Mutating a nanobody against 7,8-dihydroneopterin aldolase

The target is 7,8-dihydroneopterin aldolase from Gammaproteobacteria: MSDNVFIENIPTQAVIGVHTFEKAAAQKLLVSVEMATDIRQAAETDDIQYALDYDAISRFIDEFVRASRYALLEALAENLAAALFANFAMQSITLRLQKPGAITYTQQVGLLIHRQRPQD

The starting nanobody, numbered sequentially along its chain: DVQLQESGGGSVQAGGSLTLSCTASGLFVSLAIMGWYRQAPGKERELIATILDTGGIIYKDSVQGRFIITRDNTGDNTKSTVTLQMNRLKPEDTAVYYCNTADPFTYRATWGQGTRVTVSS

The two are predicted to dock like this:
């Protein structure tokens, strides 16, 4: 069990899909991320340089998703997780991608993944 | 295994241009996300440009409009060359520039050795 920090429901959009009409227009998405990180050094020092930068992470996620054109949400999620590990210090990521209002009998449908930073 | 070779660094005067090149070799390397980072003396390494396997591009605000990233892949997916055209260079662009790949299947990043860029006034 580890300390987690989180950002919920980042509003963004991406071109997703294989059909021509899907590739013509971006679809709205909500992205939530939960990240394992050791918060003790930031808490002990009260120094922001030891904490995850939530604003930078939120902006990175939005920019990444808007720049992407994957056929599948699964591919978008895998590539986003890899990019997050390459650019930020979190030890693990729980990533939720949701399409608001996609199915009439449910509020949202989407994808949830859990990934760990590889150890050497 | 992915191998990276960077080139194109050097010294220029402010306002000048340089082109950096990074060739990544490996199985399915064209499917990796590639990026350019830089590290100025005494500072942490920072991402300046990312190019997705799908062709999407992200720039750090401080280089937007001055730097241009492009990507060329071989048809068998075993090589990917990323080029960073750096225009209107400023002294604050002085840094060691690193290329990397981020693998969406293993989540490992591979880093180049770095190429030094010096911009003098």
């Amino acid at each position: 069990m580890s300390d987690n920090v989180f950002i919920e429901n980042i509003p963004t959009q991406a071109v997703i899909g294989v059909h021509t009409f899907e590739k013509a227009a971006a679809q709205k998405l909500l992205v939530s991320v939960e990240m394992a990180t050791d918060i003790r050094q930031a808490a002990e020092t009260d120094d922001i340089q030891y904490a995850l930068d939530y604003d930078a992470i939120s902006r990175f996620i939005d920019e990444f998703v808007r720049a992407s054109r994957y056929a599948l949400l699964e591919a978008l999620a895998e590539n986003l997780a890899a990019a997050l590990f390459a650019n930020f210090a979190m030890q693990s990521i729980t990533l939720r991608l949701q399409k608001p209002g996609a199915i009439t009998y449910t509020q949202q449908v989407g994808l949830l993944i859990h990934r760990q930073r590889p150890q050497d | 295994d992915v191998q990276l070779q960077e080139s194109g660094g050097g010294s220029v005067q402010a306002g000048g241009s340089l082109t950096l090149s990074c060739t990544a070799s490996g199985l399915f390397v064209s499917l990796a996300i590639m990026g350019w980072y830089r590290q100025a003396p005494g500072k942490e390494r920072e991402l300046i440009a990312t190019i997705l396997d799908t062709g999407g591009i992200i720039y750090k605000d401080s280089v937007q409009g001055r730097f241009i990233i492009t990507r060329d892949n071989t048809g068998d997916n075993t090589k990917s060359t990323v080029t960073l055209q750096m225009n209107r260079l400023k002294p604050e662009d002085t840094a060691v520039y690193y290329c990397n790949t981020a693998d969406p299947f293993t989540y490992r990043a591979t880093w180049g050795q770095g190429t030094r860029v010096t911009v003098s006034s």

All structures and binding effects described here are computed, and none is measured.

Problem. Each step mutates the best nanobody so far, called the template. Its CDR2 residue Leu52 packs against the target's Phe64, Ala67 and Ser68. What does Leu52Phe do?

Solution. Predicted affinity is much lower, and no reliable pose emerges, so leucine stays. This site at the end of a target helix may need leucine's particular shape.

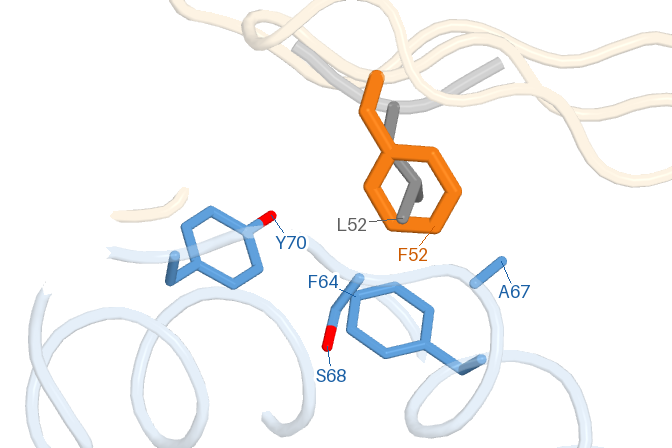
Leu52Phe near target Phe64, Ala67 and Ser68, with the old side chain gray, the new one orange and target residues blue. In every panel, a dashed line is a polar contact in that particular model; a bond that most other predictions lack is treated as absent in the text.

Problem. Tyr107 in CDR3 hydrogen-bonds to the target's Glu78 and Arg115 and packs against Ala81, Ala82, Phe85, Arg115 and Pro118. How does Tyr107Phe fare?

Solution. It is predicted to bind better and enters the template. Both hydrogen bonds go, but the ring keeps its packing partners and adds Glu78, which the binder's Pro104 stops touching. The pocket is largely nonpolar, so the hydroxyl's bonds may not repay the cost of stripping water from it.

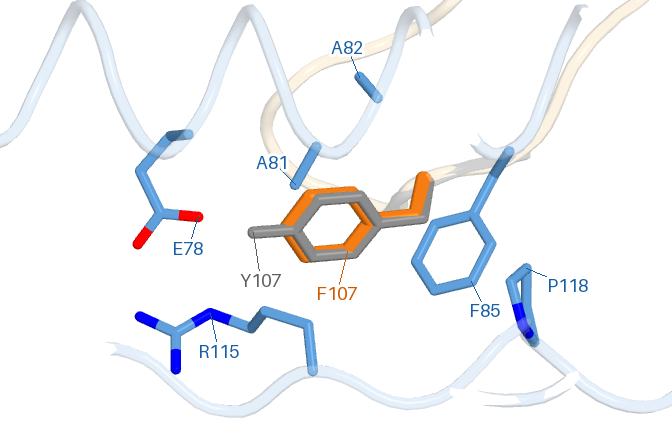
Tyr107Phe among target Glu78, Ala81, Ala82, Phe85, Arg115 and Pro118.

Problem. Gly56 in CDR2 only grazes the target's Ala67. What follows from Gly56Asn?

Solution. It is expected to hurt badly and is dropped. The complex cannot be modelled with confidence. There may be no room for a side chain, or the loop may need backbone angles that glycine adopts most easily.

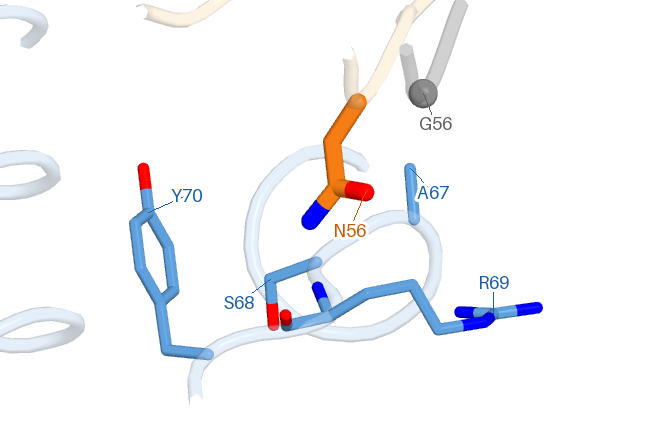
Gly56Asn beside target Ala67, Ser68, Arg69 and Tyr70.

Problem. Arg108 in CDR3 rests on the target's Pro118, hydrogen-bonds to the backbone of Gln119 and forms a salt bridge with Asp120. What is the effect of Arg108Glu?

Solution. The mutation is predicted to destabilize the complex greatly, leaving no dependable pose, and arginine is retained. The target's C-terminal tail probably needs arginine's long reach and hydrogen-bond donors. Glutamate lacks these and would also bring a negative charge near Asp120.

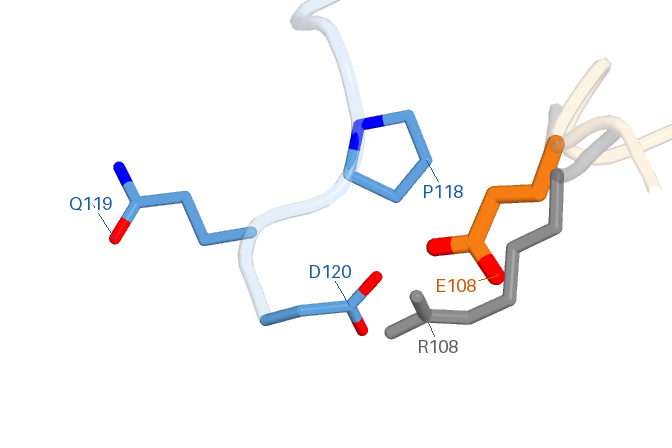
Arg108Glu overlaid on the template's pose, with target Pro118, Gln119 and Asp120.

Problem. Thr106 in CDR3 makes only glancing contact with the target's Pro118. How does Thr106Gln compare?

Solution. It is far inferior by the score, with an uncertain pose, and is discarded. So slight a contact does not explain this. Threonine may help shape the loop that presents the binder's Phe107 and Arg108.

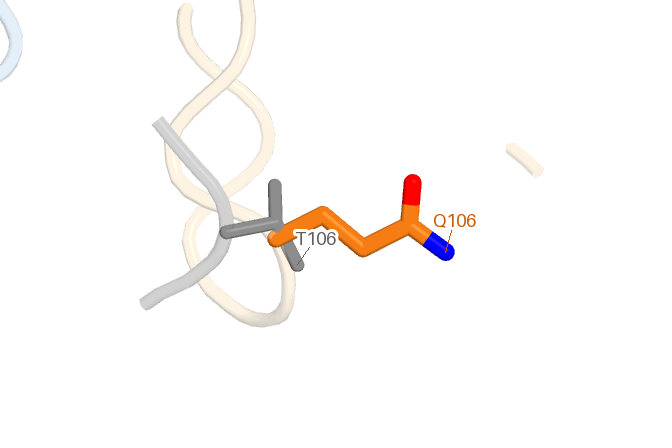
Thr106Gln overlaid on the template's pose, with no target residue close enough to draw.

Problem. Leu52 lies against the target's Phe64, Ala67 and Ser68. What happens with its isomer, in Leu52Ile?

Solution. The variant is predicted to bind much worse and finds no convincing pose. Leucine stays. Isoleucine matches it in size and hydrophobicity but branches closer to the backbone, which suggests that shape matters here.

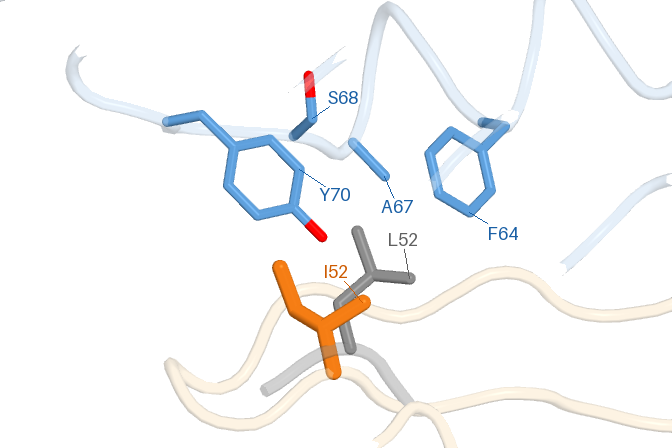
Leu52Ile overlaid on the template's pose, with target Phe64, Ala67 and Ser68.

Problem. Leu52Ser puts a small polar group against the same three target residues. What is the result?

Solution. Predicted affinity is far lower, the pose is unreliable, and the template stands. Serine probably leaves the target's Phe64 poorly covered. Larger, isomeric and smaller replacements all lose, pointing to a close fit for leucine.

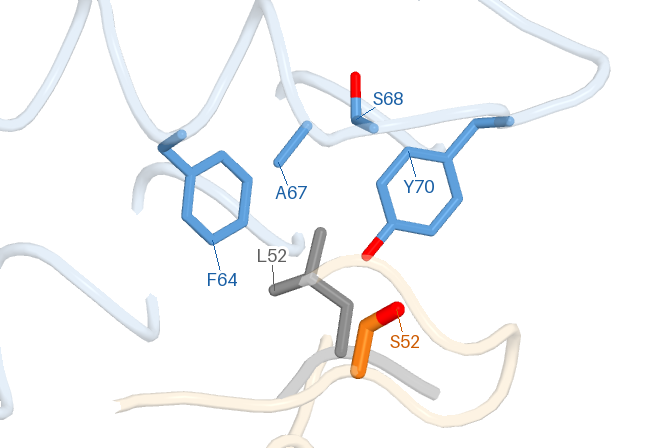
Leu52Ser overlaid on the template's pose, with target Phe64, Ala67 and Ser68.

Problem. Ala102 in CDR3 lightly brushes the target's Ala82 and Ala86. What does Ala102Met bring?

Solution. It is expected to hurt severely and is rejected. No trustworthy pose remains. The target's small alanines likely let this helix approach the binder closely, leaving too little space for methionine.

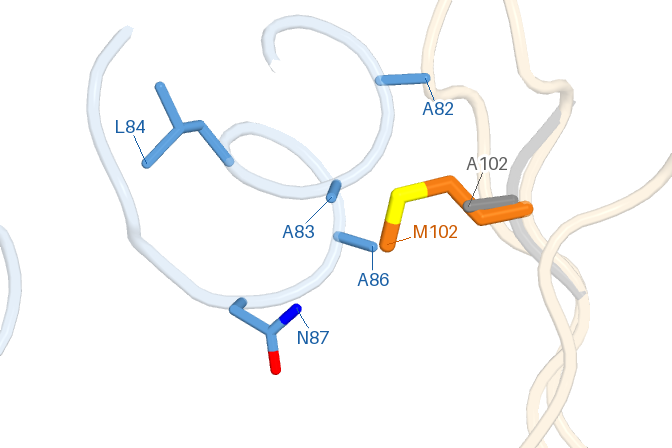
Ala102Met overlaid on the template's pose, with target Ala82, Ala83, Ala86 and Asn87.

Problem. Gly56 sits at the edge of contact with the target's Ala67. How does Gly56Gln perform?

Solution. By the score it is greatly inferior, with no settled pose, so glycine remains. Glutamine's extra length over asparagine offers no remedy, consistent with a position that resists having a side chain.

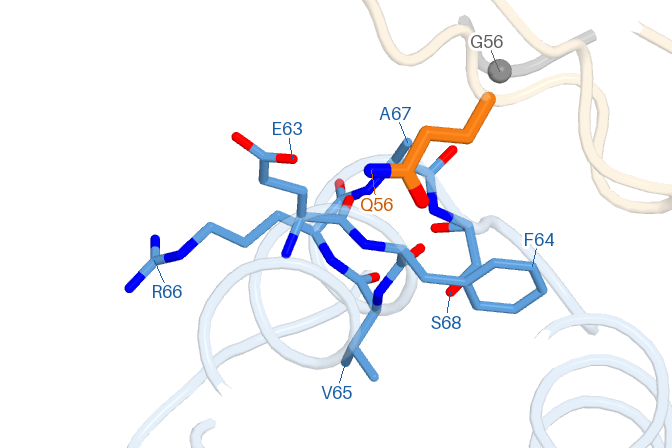
Gly56Gln overlaid on the template's pose, with target Glu63 through Ser68.

Problem. Gly56Arg places a long, positive side chain at that same light contact with the target's Ala67. What is predicted?

Solution. Much worse binding is predicted, again without a credible pose, and the mutation is dropped. Neutral and charged replacements lose alike, so crowding or backbone strain is a likelier cause than charge.

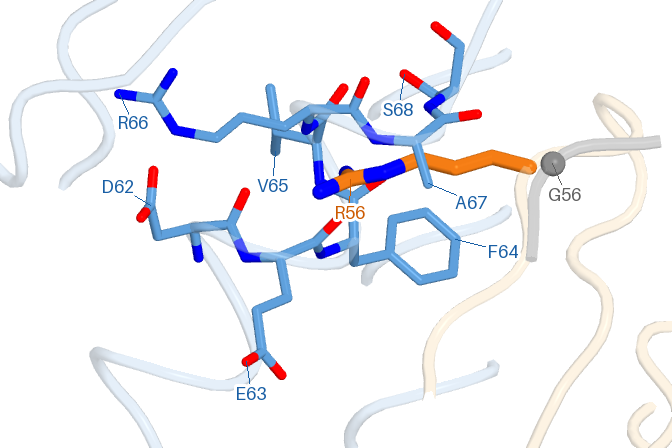
Gly56Arg overlaid on the template's pose, with target Asp62 through Ser68.

Problem. Ala109 in CDR3 scarcely reaches the target's Ala86. What comes of Ala109Thr?

Solution. It is predicted to stabilize the complex and joins Phe107 in the template. Threonine packs against Ala86, although the binder's Asp53 loses its hydrogen bond to the target's Tyr70. The modestly larger side chain plausibly fills a gap beside the helix.

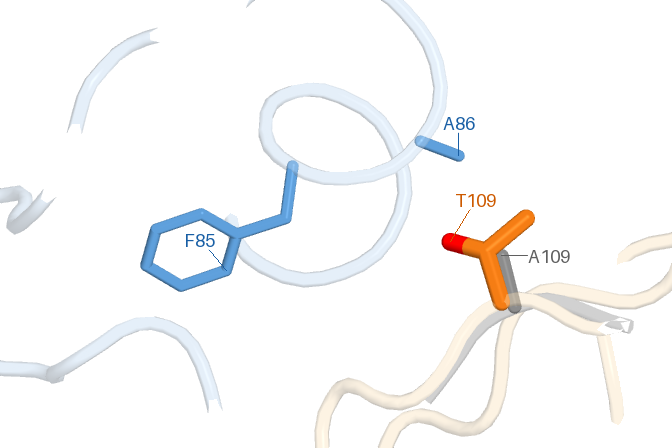
Ala109Thr beside target Phe85 and Ala86.

Problem. Ser30 in CDR1 has no lasting contact with the target. What does Ser30Arg do?

Solution. Predicted affinity is about unchanged, and the template keeps serine. Arginine finds no steady partner either, probably because this position faces solvent.

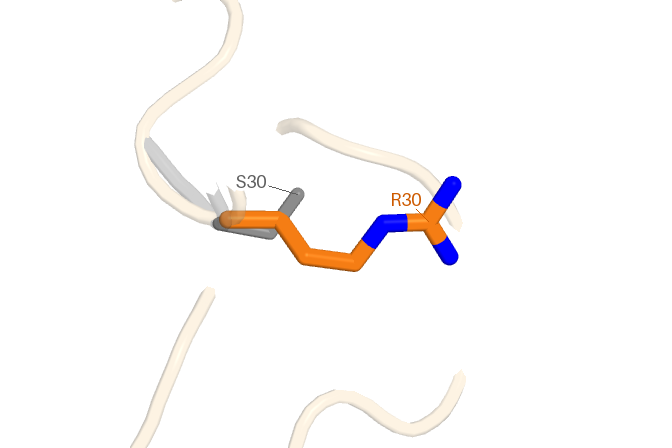
Ser30Arg, with no target residue close enough to draw.

Problem. Ile58 in CDR2 packs against the target's Glu63, Phe64 and Ala67. How does Ile58His fare?

Solution. The complex is predicted to be strongly destabilized, and its pose becomes doubtful. Isoleucine stays. A flat, polar ring presumably cannot reproduce its nonpolar fit along this helix.

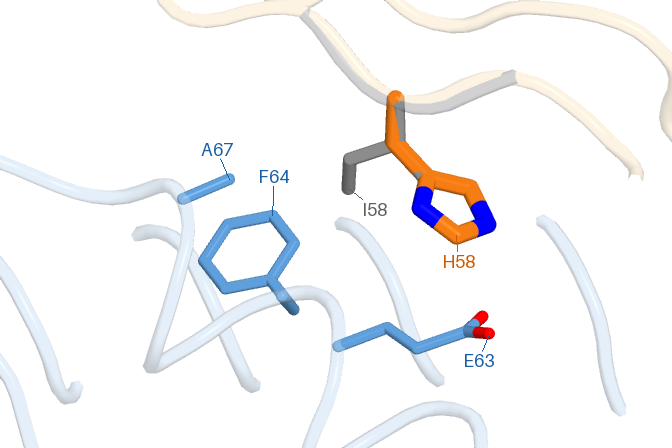
Ile58His overlaid on the template's pose, with target Glu63, Phe64 and Ala67.

Problem. Ile33 in CDR1 spans two target helices, touching Phe64, Asn79 and Ala83. What is the effect of Ile33Leu?

Solution. It is predicted to bind worse and is not kept. Leucine retains those partners and adds Ala82. The binder's Asp53 also regains its bond to the target's Tyr70, and the binder's Thr54 packs against the target's Arg69. These gains leave the loss unexplained, though isoleucine's branching may suit the local backbone better.

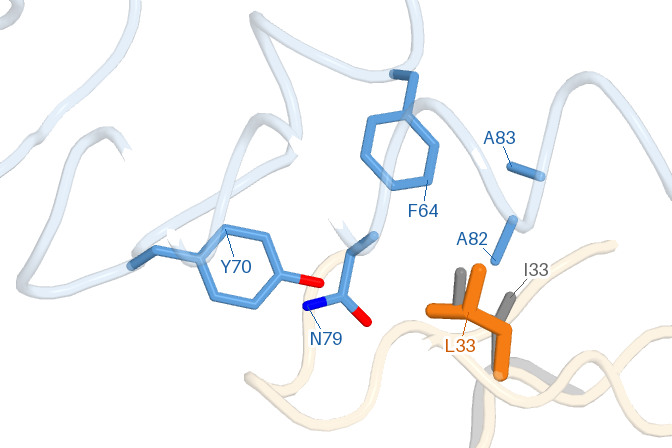
Ile33Leu among target Phe64, Tyr70, Asn79, Ala82 and Ala83.

Problem. In the current template, Arg108 packs on the target's Pro118 and hydrogen-bonds to the Gln119 backbone. What happens with Arg108Phe?

Solution. It is expected to hurt greatly, gives no reliable pose and is discarded. A ring could lie against proline but cannot donate the hydrogen bond. Since this neutral replacement loses as glutamate does, the likely common cause is the absence of arginine's reach and donors.

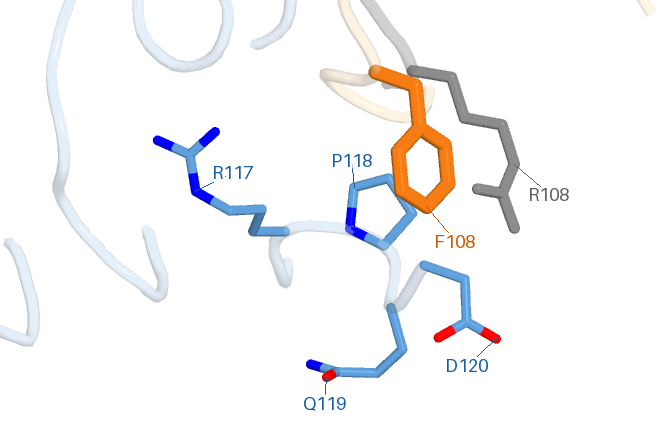
Arg108Phe overlaid on the template's pose, with target Arg117, Pro118, Gln119 and Asp120.

Problem. Ile58Val removes one carbon from the side chain that meets the target's Glu63, Phe64 and Ala67. How does it compare?

Solution. Predicted affinity is much lower, and the pose is no longer dependable. Isoleucine is retained. Together with the histidine result, this suggests that the site needs both nonpolar character and isoleucine's full length.

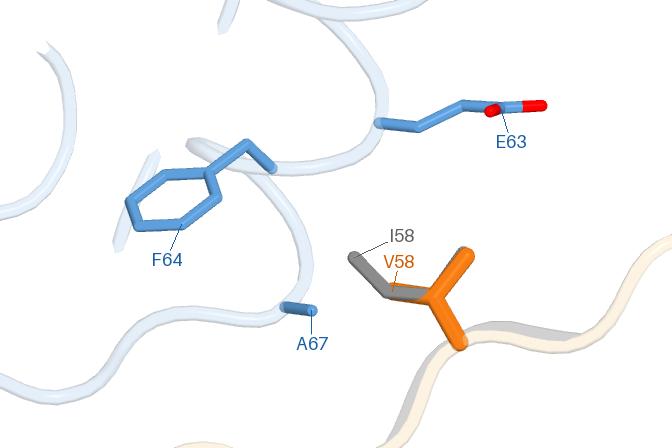
Ile58Val overlaid on the template's pose, with target Glu63, Phe64 and Ala67.

Problem. Asn100 at the base of CDR3 just skims the target's Ala86. What does Asn100Gln do?

Solution. It is far inferior by the score and is rejected. Glutamine still only skims Ala86, while the binder's Ile58 loses contact with the target's Ala67. The longer side chain may shift how the binder sits, but these small changes hardly account for so large a loss.

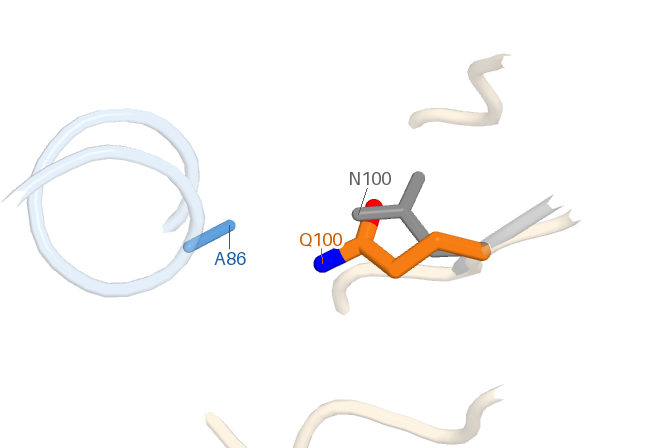
Asn100Gln beside target Ala86.

Problem. Leu31 in CDR1 makes faint contact with the target's Asn79. What follows from Leu31Arg?

Solution. Predicted affinity is higher, and the mutation enters the template. Arginine's contact with Asn79 is just as faint, while the binder's Asp53 recovers its hydrogen bond to the target's Tyr70. That bond also returns with Ile33Leu, so it is no sure explanation. A charged residue may simply suit this rim position better than a hydrophobic one.

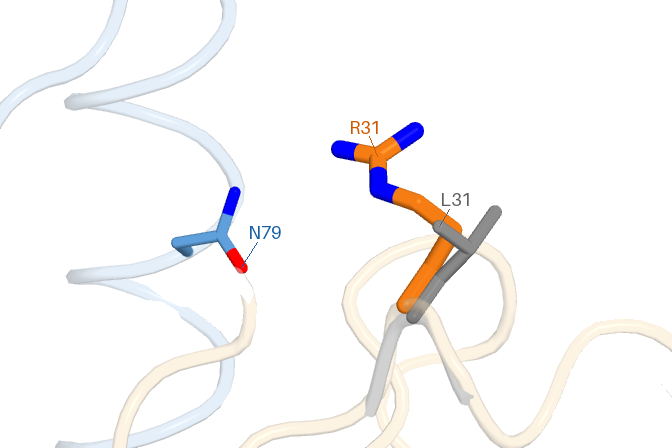
Leu31Arg beside target Asn79.

The best design overall carries Tyr107Phe, Ala109Thr and Leu31Arg. It is predicted to bind far better than the starting nanobody, with a confidently modelled interface.

Its sequence is: DVQLQESGGGSVQAGGSLTLSCTASGLFVSRAIMGWYRQAPGKERELIATILDTGGIIYKDSVQGRFIITRDNTGDNTKSTVTLQMNRLKPEDTAVYYCNTADPFTFRTTWGQGTRVTVSS

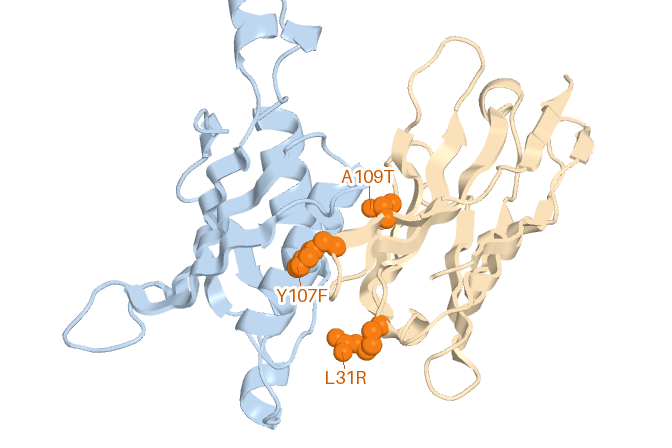
The whole final complex, with the target pale blue, the binder pale orange and the side chains that differ from the start as orange spheres.

Against this target, the predictions favor closely fitted nonpolar side chains on two helices. Around the target's Phe64, the binder does best with Ile33, Leu52 and Ile58, where even conservative swaps lose. Along the second helix, they favor Phe107 over tyrosine in the pocket between the target's Ala81, Ala82, Phe85, Arg115 and Pro118. They also favor the binder's small Ala102 against the target's Ala82, and its Thr109 against the target's Ala86.

Among polar residues, the predictions favor Arg108 reaching the target's tail and Arg31 at the rim. The best design also has hydrogen bonds from its Tyr37 to the target's Asn87 and from its Asp53 to the target's Tyr70, though neither binder residue is tested by mutation.

The predictions argue against adding a side chain at the binder's Gly56 or lengthening Asn100, Ala102 or Thr106. Light contact with the target does not mean that a position is free to change, and additional contacts do not guarantee higher predicted affinity.